Designing a minibinder against a Corynebacterium DUF2283 protein

The target is a DUF2283 domain-containing protein from Corynebacterium, possibly one domain of the full protein. Its binding site spans several strands and the adjoining loops, and mixes nonpolar side chains with acidic ones.

Target sequence: MNFNYDPEADAAYLAISQSGALPEKQISAITTEGMEGEIEIDVDEDGKVIGIEFVNASLILPADYLRK

The starting binder, a helical protein of 80 residues: GPSAETRRRRFRAARAFLERLERDAPERAALFRELVELHRREGATPDELIREAKRRGLFPDVMSFVLFRRMLIDYLEGLQ

This is the structural model for those sequences.
Amino acid sequence: MNFNYDPEADAAYLAISQSGALPEKQISAITTEGMEGEIEIDVDEDGKVIGIEFVNASLILPADYLRK
Amino acid sequence: GPSAETRRRRFRAARAFLERLERDAPERAALFRELVELHRREGATPDELIREAKRRGLFPDVMSFVLFRRMLIDYLEGLQ
């Protein structure tokens, strides 16, 4: 399962890598006007994108996507 | 930046998260508290604290690390 949502934190994560590697760096603060949260992109030691974090996920992702 | 209301809400969520860790993963709760203390006492930056958390190897999967990282950031921002 590559998408996870924690409603108490209102944080969601889409894992792109299946290796279980933990991120080294993030591309941060990806947002625009009207967006009440942000996207963070996780990058590993080799410069590969390995996951995407959604901050205030209920406010930036469609509600039907978050219902599992 | 986020409003004062948003920062307070995030801090409350981060405190609740720490209480859950105390019940479900006491070694990770101890780590969380240690990292907060390093910030307070030694001025360690969030990036330095996140790197130390990763080094400790206490996370069974990526989501557990990502959630810990998010809650730690929100906790530290709420202390200010």
């Amino acid at each position: 399962m590559n998408f996870n949502y924690d409603p108490e934190a209102d944080a969601a994560y889409l894992a792109i890598s299946q290796s279980g590697a933990l991120p080294e760096k993030q591309i941060s603060a990806i947002t625009t006007e009207g967006m009440e949260g942000e996207i963070e992109i996780d990058v590993d030691e080799d410069g590969k994108v390995i996951g995407i974090e959604f901050v205030n996920a209920s406010l930036i992702l469609p509600a039907d996507y978050l219902r599992k | 930046g986020p409003s004062a209301e948003t920062r307070r809400r995030r801090f409350r969520a981060a405190r609740a998260f720490l209480e859950r860790l105390e019940r479900d993963a006491p070694e990770r709760a101890a780590l969380f508290r240690e990292l907060v203390e390093l910030h307070r006492r030694e001025g360690a930056t969030p990036d330095e604290l996140i790197r130390e958390a990763k080094r400790r190897g206490l996370f069974p999967d990526v989501m557990s690390f990502v959630l810990f990282r998010r809650m730690l950031i929100d906790y530290l921002e709420g202390l200010q």

All structures and shifts in binding described here are computed, and none has been measured.

At the start, binder helix 4 lays Val62, Met63, Phe65 and Val66 across a patch that includes the target's Tyr13, Leu22 and Pro23. Further along, Arg69 forms salt bridges with target Asp42 and Glu53, and Arg70 with Glu53. Binder helix 1 brings Arg10 to target Asn56 and Arg20 to target Asp6 and Glu8, while Lys54 on helix 3 meets the target from Leu22 to Glu24. Each mutant is built on and compared with the reference, meaning the best design so far, initially this one.

1. Per the calculation, R69L+R70N appears to compromise binding severely. The two helix 4 arginines pair with the target's Asp42 and Glu53, and neither leucine nor asparagine has a charge to offer these acids. The mutant cannot be placed reliably on the target, so lost charge pairing is an inference from the old contacts alone. The reference stays.

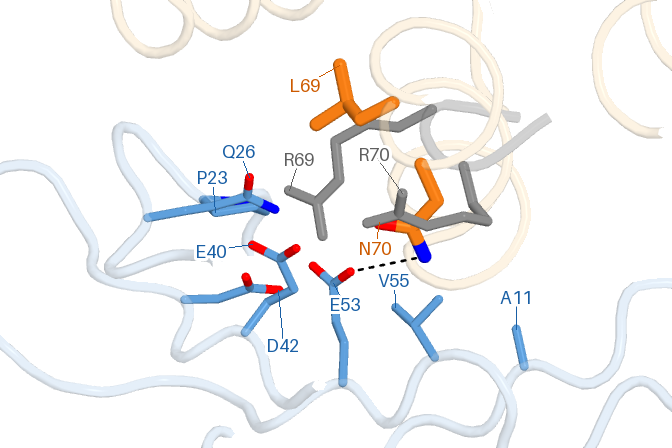
R69L+R70N, with old side chains in gray, new ones in orange, and target residues including Gln26, Asp42 and Glu53 in blue. Throughout, dashed lines are the polar contacts of just the one model drawn; the discussion ignores those that don't recur across predictions.

2. After F65M+R69M, the binder is predicted to hold the target more loosely than the reference does. Met65 still rests against target Leu22 and Pro23, but Met69 finds no lasting partner, and the neighboring Arg70 loses its salt bridge to target Glu53. The likelier cause is therefore position 69, where methionine offers a long, flexible chain without the charged tip.

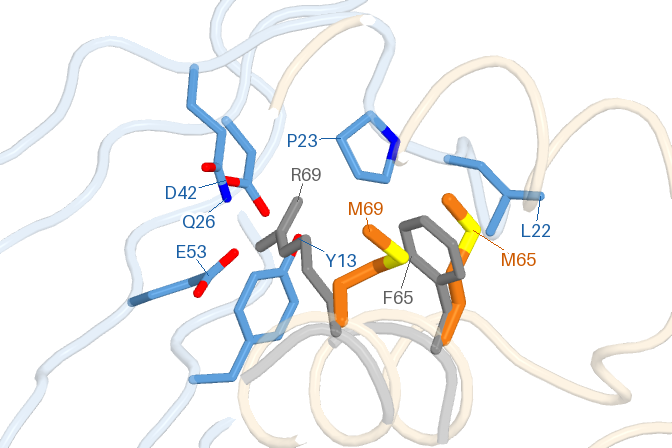
F65M+R69M beside target Leu22, Pro23, Asp42 and Glu53.

3. Under R20K+K54F, predicted affinity goes down. On helix 1, Lys20 keeps the salt bridge to target Glu8 but not to Asp6. On helix 3, Phe54 lies against target Leu22 and Pro23, giving up the lysine's backbone hydrogen bonds and its pairing with Glu24. Binder Val62 and Phe65 also come away from Leu22, which suggests that the new ring disturbs their packing.

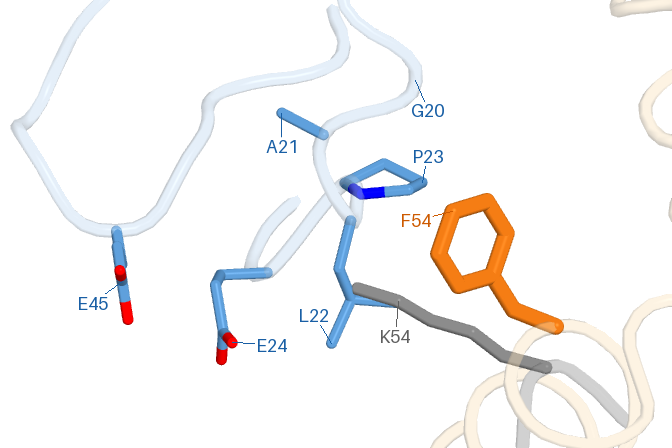
K54F with the target's Leu22, Pro23 and Glu24.

4. With R9K+R69Y, the binder is expected to bind much less tightly. Arg9 on helix 1 only grazes target Asn56, so little seems lost when lysine makes no stable contact. Tyr69 still leans on target Gln26 but cannot form salt bridges with Asp42 and Glu53, and binder Arg70 loses its own bridge too. Bulk at position 69 seems a poor substitute for charge.

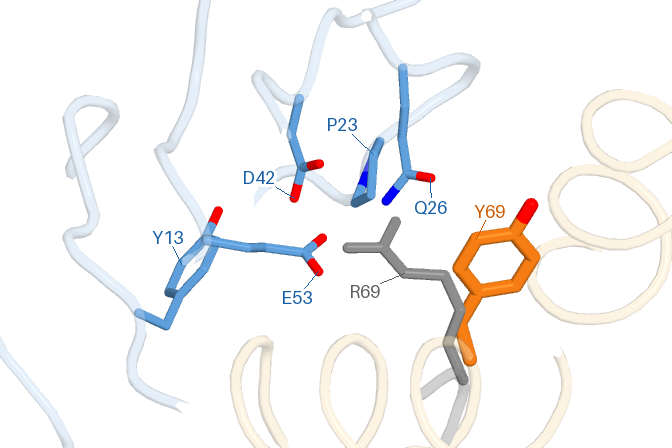
R69Y among target Gln26, Asp42 and Glu53.

5. Given K54D+L67I, predicted affinity will probably stay put. Asp54 still touches target Leu22, though the backbone hydrogen bonds and the salt bridge to Glu24 disappear. On helix 4, Ile67 keeps the contact with target Asp6 and adds Ala9. Either the polar contacts of binder Lys54 are worth little, as is common near solvent, or isoleucine offsets their loss. Neither change is carried forward.

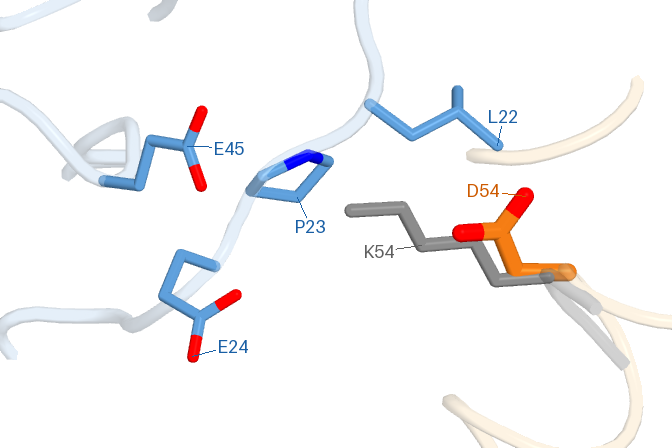
K54D next to target Leu22, Pro23, Glu24 and Glu45.

6. In the model, F65L+V66T appears to be neutral for binding. Leu65 covers target Leu22 and Pro23 as phenylalanine does, so an aromatic ring seems unnecessary there. Thr66, close to valine in shape, stays on target Tyr13 but leaves Glu53. Binder Asp47 and Arg51 gain hydrogen bonds to the target backbone, perhaps balancing losses elsewhere. The reference is unchanged.

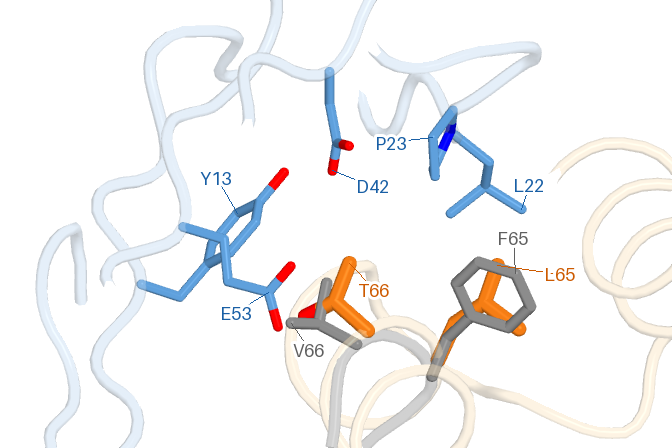
F65L+V66T with target Tyr13, Leu22, Pro23 and Glu53.

7. After D61F+R70K, the modelled hold on the target is far looser than that of the reference. Position 61, in a binder loop, merely brushes target Leu22 with either side chain. Lys70 lies against target Ala11 and Val55 but makes no salt bridge to Glu53. Positive charge alone may be insufficient here: arginine reaches further and can donate paired hydrogen bonds to a carboxylate. A cost from Phe61 cannot be excluded.

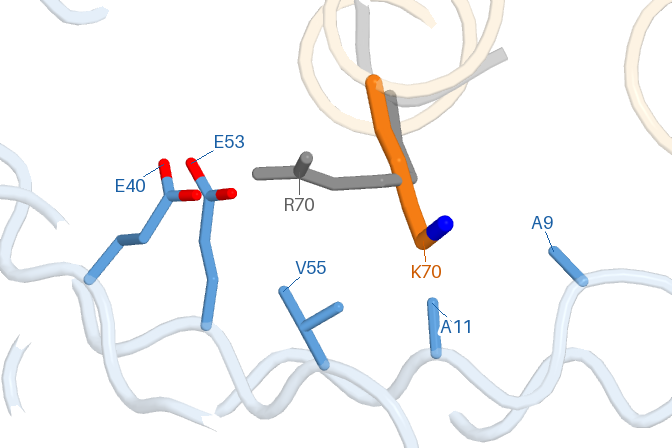
R70K near target Ala11, Glu53 and Val55.

8. Under V66A+R69H, computed affinity falls. Ala66 remains on target Tyr13, while His69, shorter than arginine and mostly uncharged, hardly reaches target Gln26 and bridges to neither Asp42 nor Glu53. The binder shifts, and its Val62 leaves target Gly20 and Leu22. The missing salt bridges are a plausible cause, although this pair cannot show what alanine does by itself.

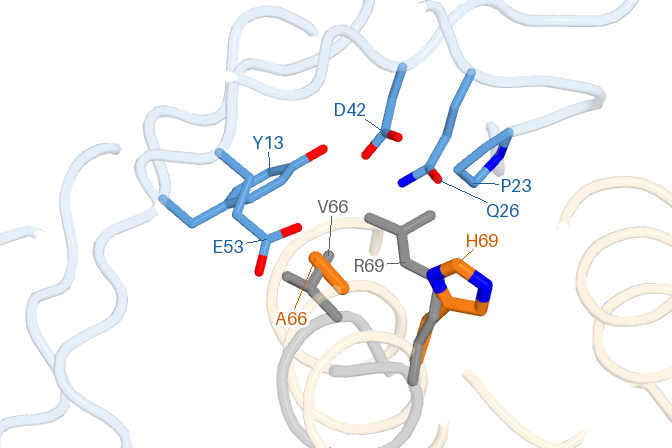
V66A+R69H alongside target Tyr13, Gln26, Asp42 and Glu53.

9. With M63Q+R70H, the binder is expected to bind less tightly. Gln63 keeps methionine's contact with target Tyr13 but drops Asn4. His70 stays on target Val55 and replaces the salt bridge to Glu53 with a hydrogen bond, while binder Arg69 also loses its bridge to that acid. Poorer packing and weaker charge pairing may both contribute.

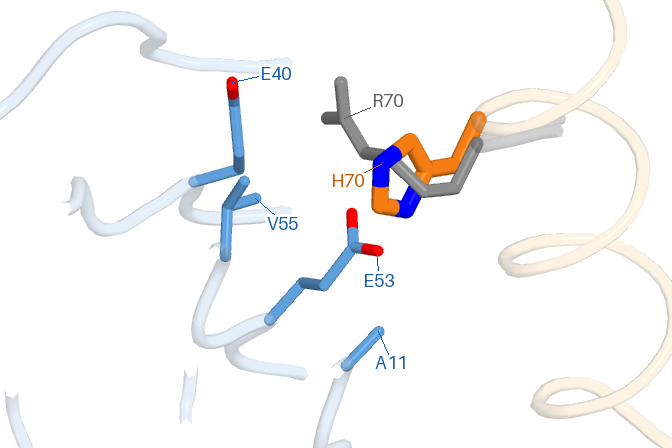
R70H with target Ala11, Glu40, Glu53 and Val55.

10. In the case of V62L+R69S, affinity is predicted to decrease sharply. Val62 sits among target Tyr13, Gly20 and Leu22, where a larger leucine might be crowded, and serine has neither the reach nor the charge to serve target Asp42 and Glu53. No dependable bound arrangement emerges, so new contacts cannot confirm either explanation.

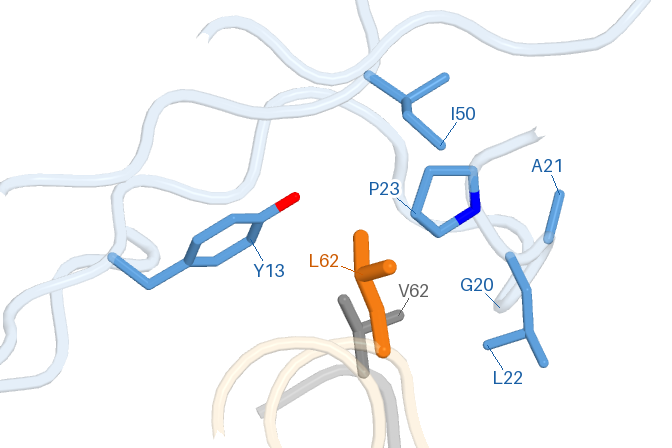
V62L amid target Tyr13, Gly20, Leu22 and Ile50.

11. Per the calculation, A13P+M71G appears to boost binding. On helix 1, Pro13 only skims target Glu8, as alanine does. On helix 4, Gly71 gives up methionine's contact with target Ala9. The contacts do not explain the gain, and both new residues usually destabilize helices, so neither can be singled out for credit. This mutant becomes the reference.

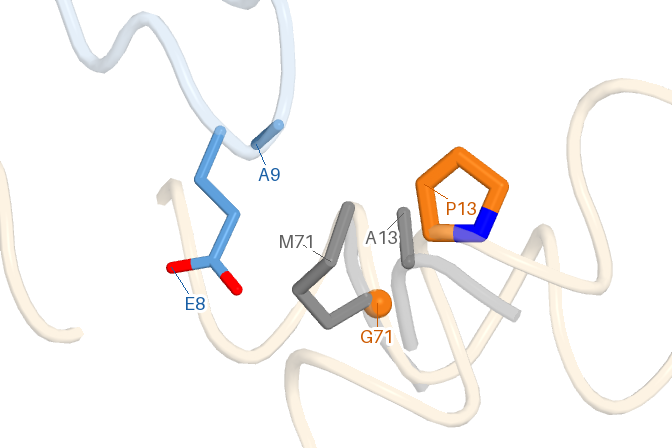
A13P+M71G beside the target's Glu8 and Ala9.

12. After F65K+V66T, the binder is predicted to hold on far more loosely than the new reference does, and its position on the target is uncertain. Threonine at 66 is tolerated alongside Leu65 in mutant 6, so suspicion falls on the lysine. It would put a charge against the target's nonpolar Leu22 and Pro23, which offer nothing in return for the water it must shed.

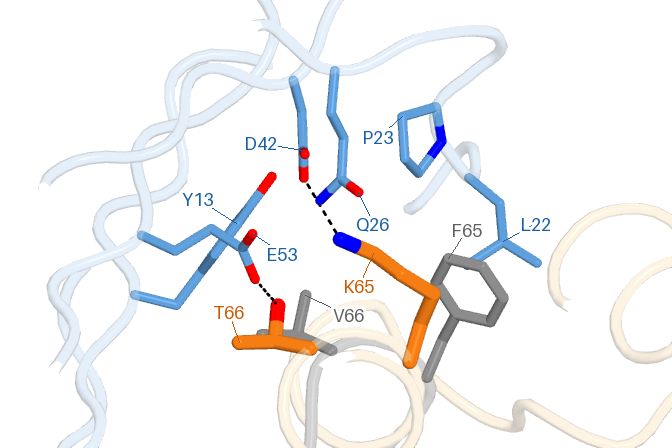
F65K+V66T near target Tyr13, Leu22 and Pro23.

13. Under R10Q+M63Q, modelled affinity goes down. Arg10 has only glancing contact with target Val55 and Asn56 in this reference, whereas Gln10 hydrogen-bonds to Asn56, and the binder's N terminus gains contacts as well. However, Gln63 keeps target Asn4 but leaves Tyr13, and binder Arg70 loses a salt bridge to target Glu40. Together with mutant 9, this suggests that position 63 prefers nonpolar methionine to an amide of similar length.

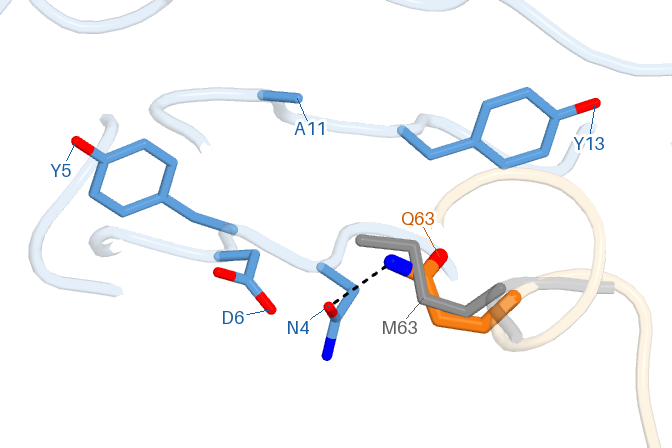
M63Q with target Asn4, Tyr5, Asp6 and Tyr13.

14. With V66L+R69L, binding is expected to be much weaker. Leu66 adds target Pro23 to valine's contacts with Tyr13 and Glu53, but Leu69 scarcely meets target Gln26 and forfeits the arginine's salt bridges. Binder Arg20 also loses its bridges to target Asp6 and Glu8. Extra nonpolar contact apparently does not repay the loss of charge pairing.

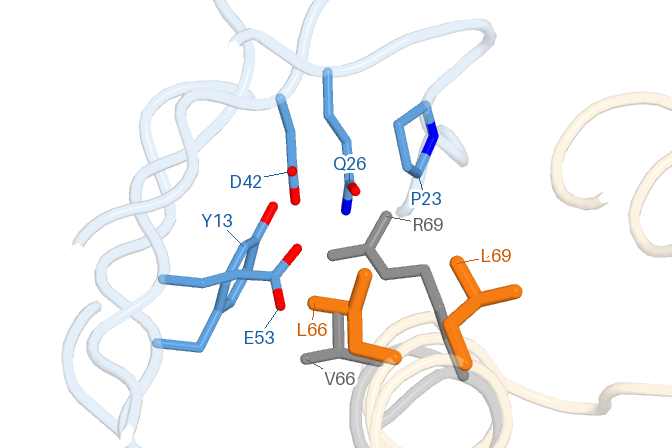
V66L+R69L among target Tyr13, Pro23, Asp42 and Glu53.

15. Given A16E+R20W, computed affinity will probably drop steeply. In the reference, Ala16 lightly touches target Glu8, and Arg20 pairs with target Asp6 and Glu8. Neither replacement keeps a stable contact, although binder Arg12 picks up Glu8. Removing a positive charge from helix 1 and adding a negative one likely makes it a poor match for this acidic stretch.

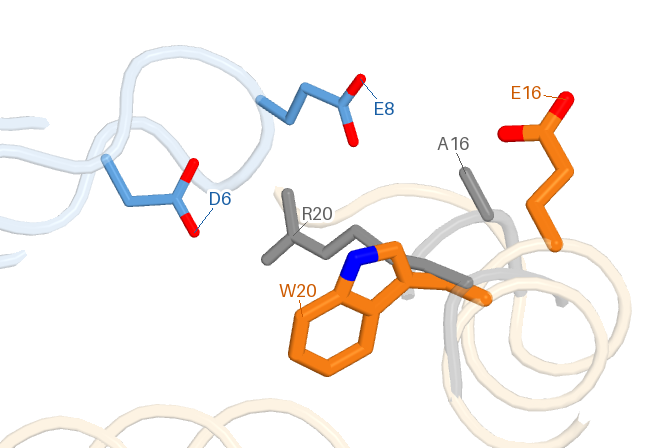
A16E+R20W with the target's Asp6 and Glu8.

16. In the model, P13A+V66A appears to strengthen binding. The restored Ala13 nestles against target Glu8 and Ala9, and Ala66 keeps target Tyr13 while releasing Glu53. The binder shifts, so that its Val62 reaches target Ala15 and Pro23 and its Arg9 hydrogen-bonds to the backbone of target Glu8. A more regular helix 1 and a smaller residue at 66 may together allow a closer fit. This mutant, which retains Gly71, becomes the reference.

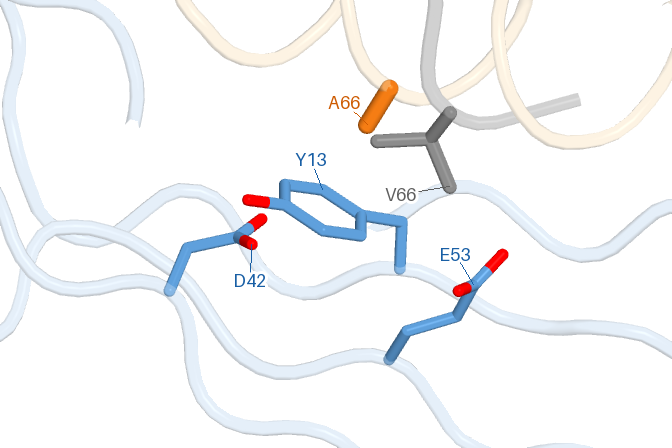
V66A beside target Tyr13, Asp42 and Glu53.

17. After A66D+L67D, the predicted grip on the target is far looser than that of the reference. Ala66 and Leu67 lie on target Tyr13 and Asn4 respectively, and the mutant yields no trustworthy placement for comparison. Aspartates would be costly to bury here and would probably be repelled by nearby target acids such as Asp42.

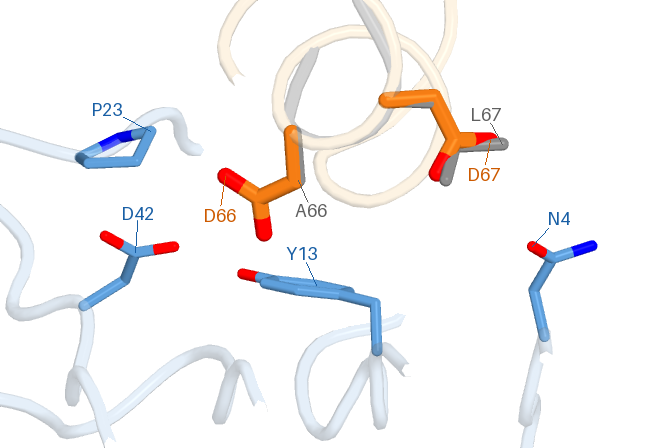
A66D+L67D laid onto the reference's pose, with target Asn4, Tyr13, Pro23 and Asp42.

18. Under L67H+R70M, predicted affinity goes down greatly. His67 stays against target Asn4 and adds a hydrogen bond to it. Met70 touches target Ala11 and Glu53, the same partners as arginine, but forms no salt bridge. With the packing preserved, the missing charge is the likeliest cause. The reference stays.

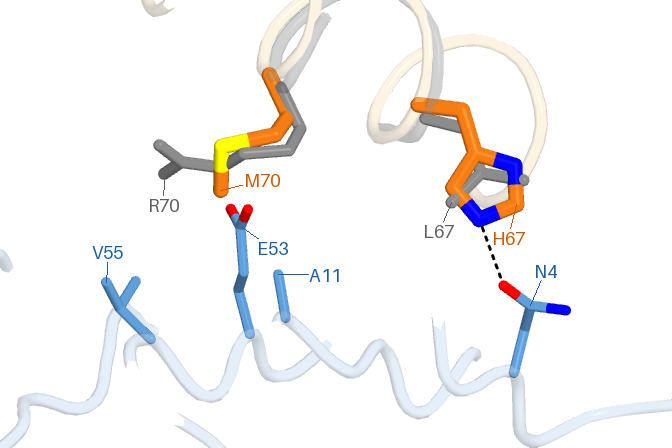
L67H+R70M near target Asn4, Ala11, Glu53 and Val55.

The best design overall is mutant 16, which is predicted to bind far better than the start. Because binder position 13 returns to alanine, its net changes are just V66A+M71G.

Final sequence: GPSAETRRRRFRAARAFLERLERDAPERAALFRELVELHRREGATPDELIREAKRRGLFPDVMSFALFRRGLIDYLEGLQ

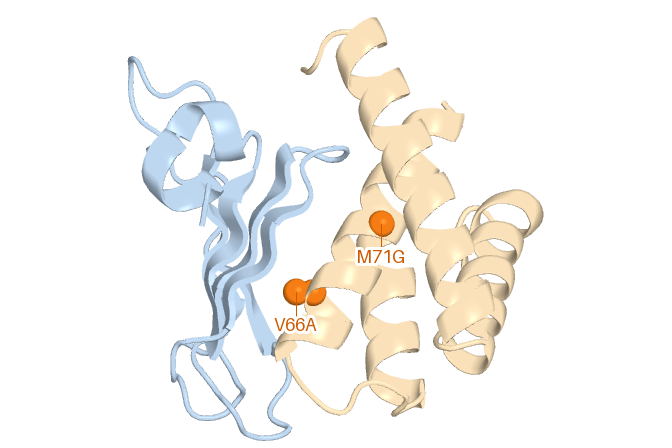
The final complex, with the target in pale blue, the binder in pale orange and the changes V66A+M71G as orange spheres.

For this target, the predictions favor above all a pair of arginines on binder helix 4: Arg69 facing target Asp42 and Glu53, and Arg70 facing Glu53. Every mutant that replaces either fares worse, even with lysine at 70. Each also carries a second change, so the case rests on how consistently the pattern recurs.

They also favor a closely fitting nonpolar face on that helix. Binder Val62 and Met63 cover target Tyr13 and Ala15, phenylalanine or perhaps leucine at 65 meets target Leu22 and Pro23, and an aliphatic residue suits position 67. Small residues at 66 and 71, with alanine at binder position 13, give the best combination seen, though none is tested alone. At the rim, Arg20 suits the target's acidic Asp6 and Glu8 region, while the polar contacts of binder Lys54 seem more negotiable.

The predictions argue against trading the arginines for bulk, placing charges at binder positions 65 to 67, making 63 polar, or turning helix 1 more acidic where it faces the target's own acids.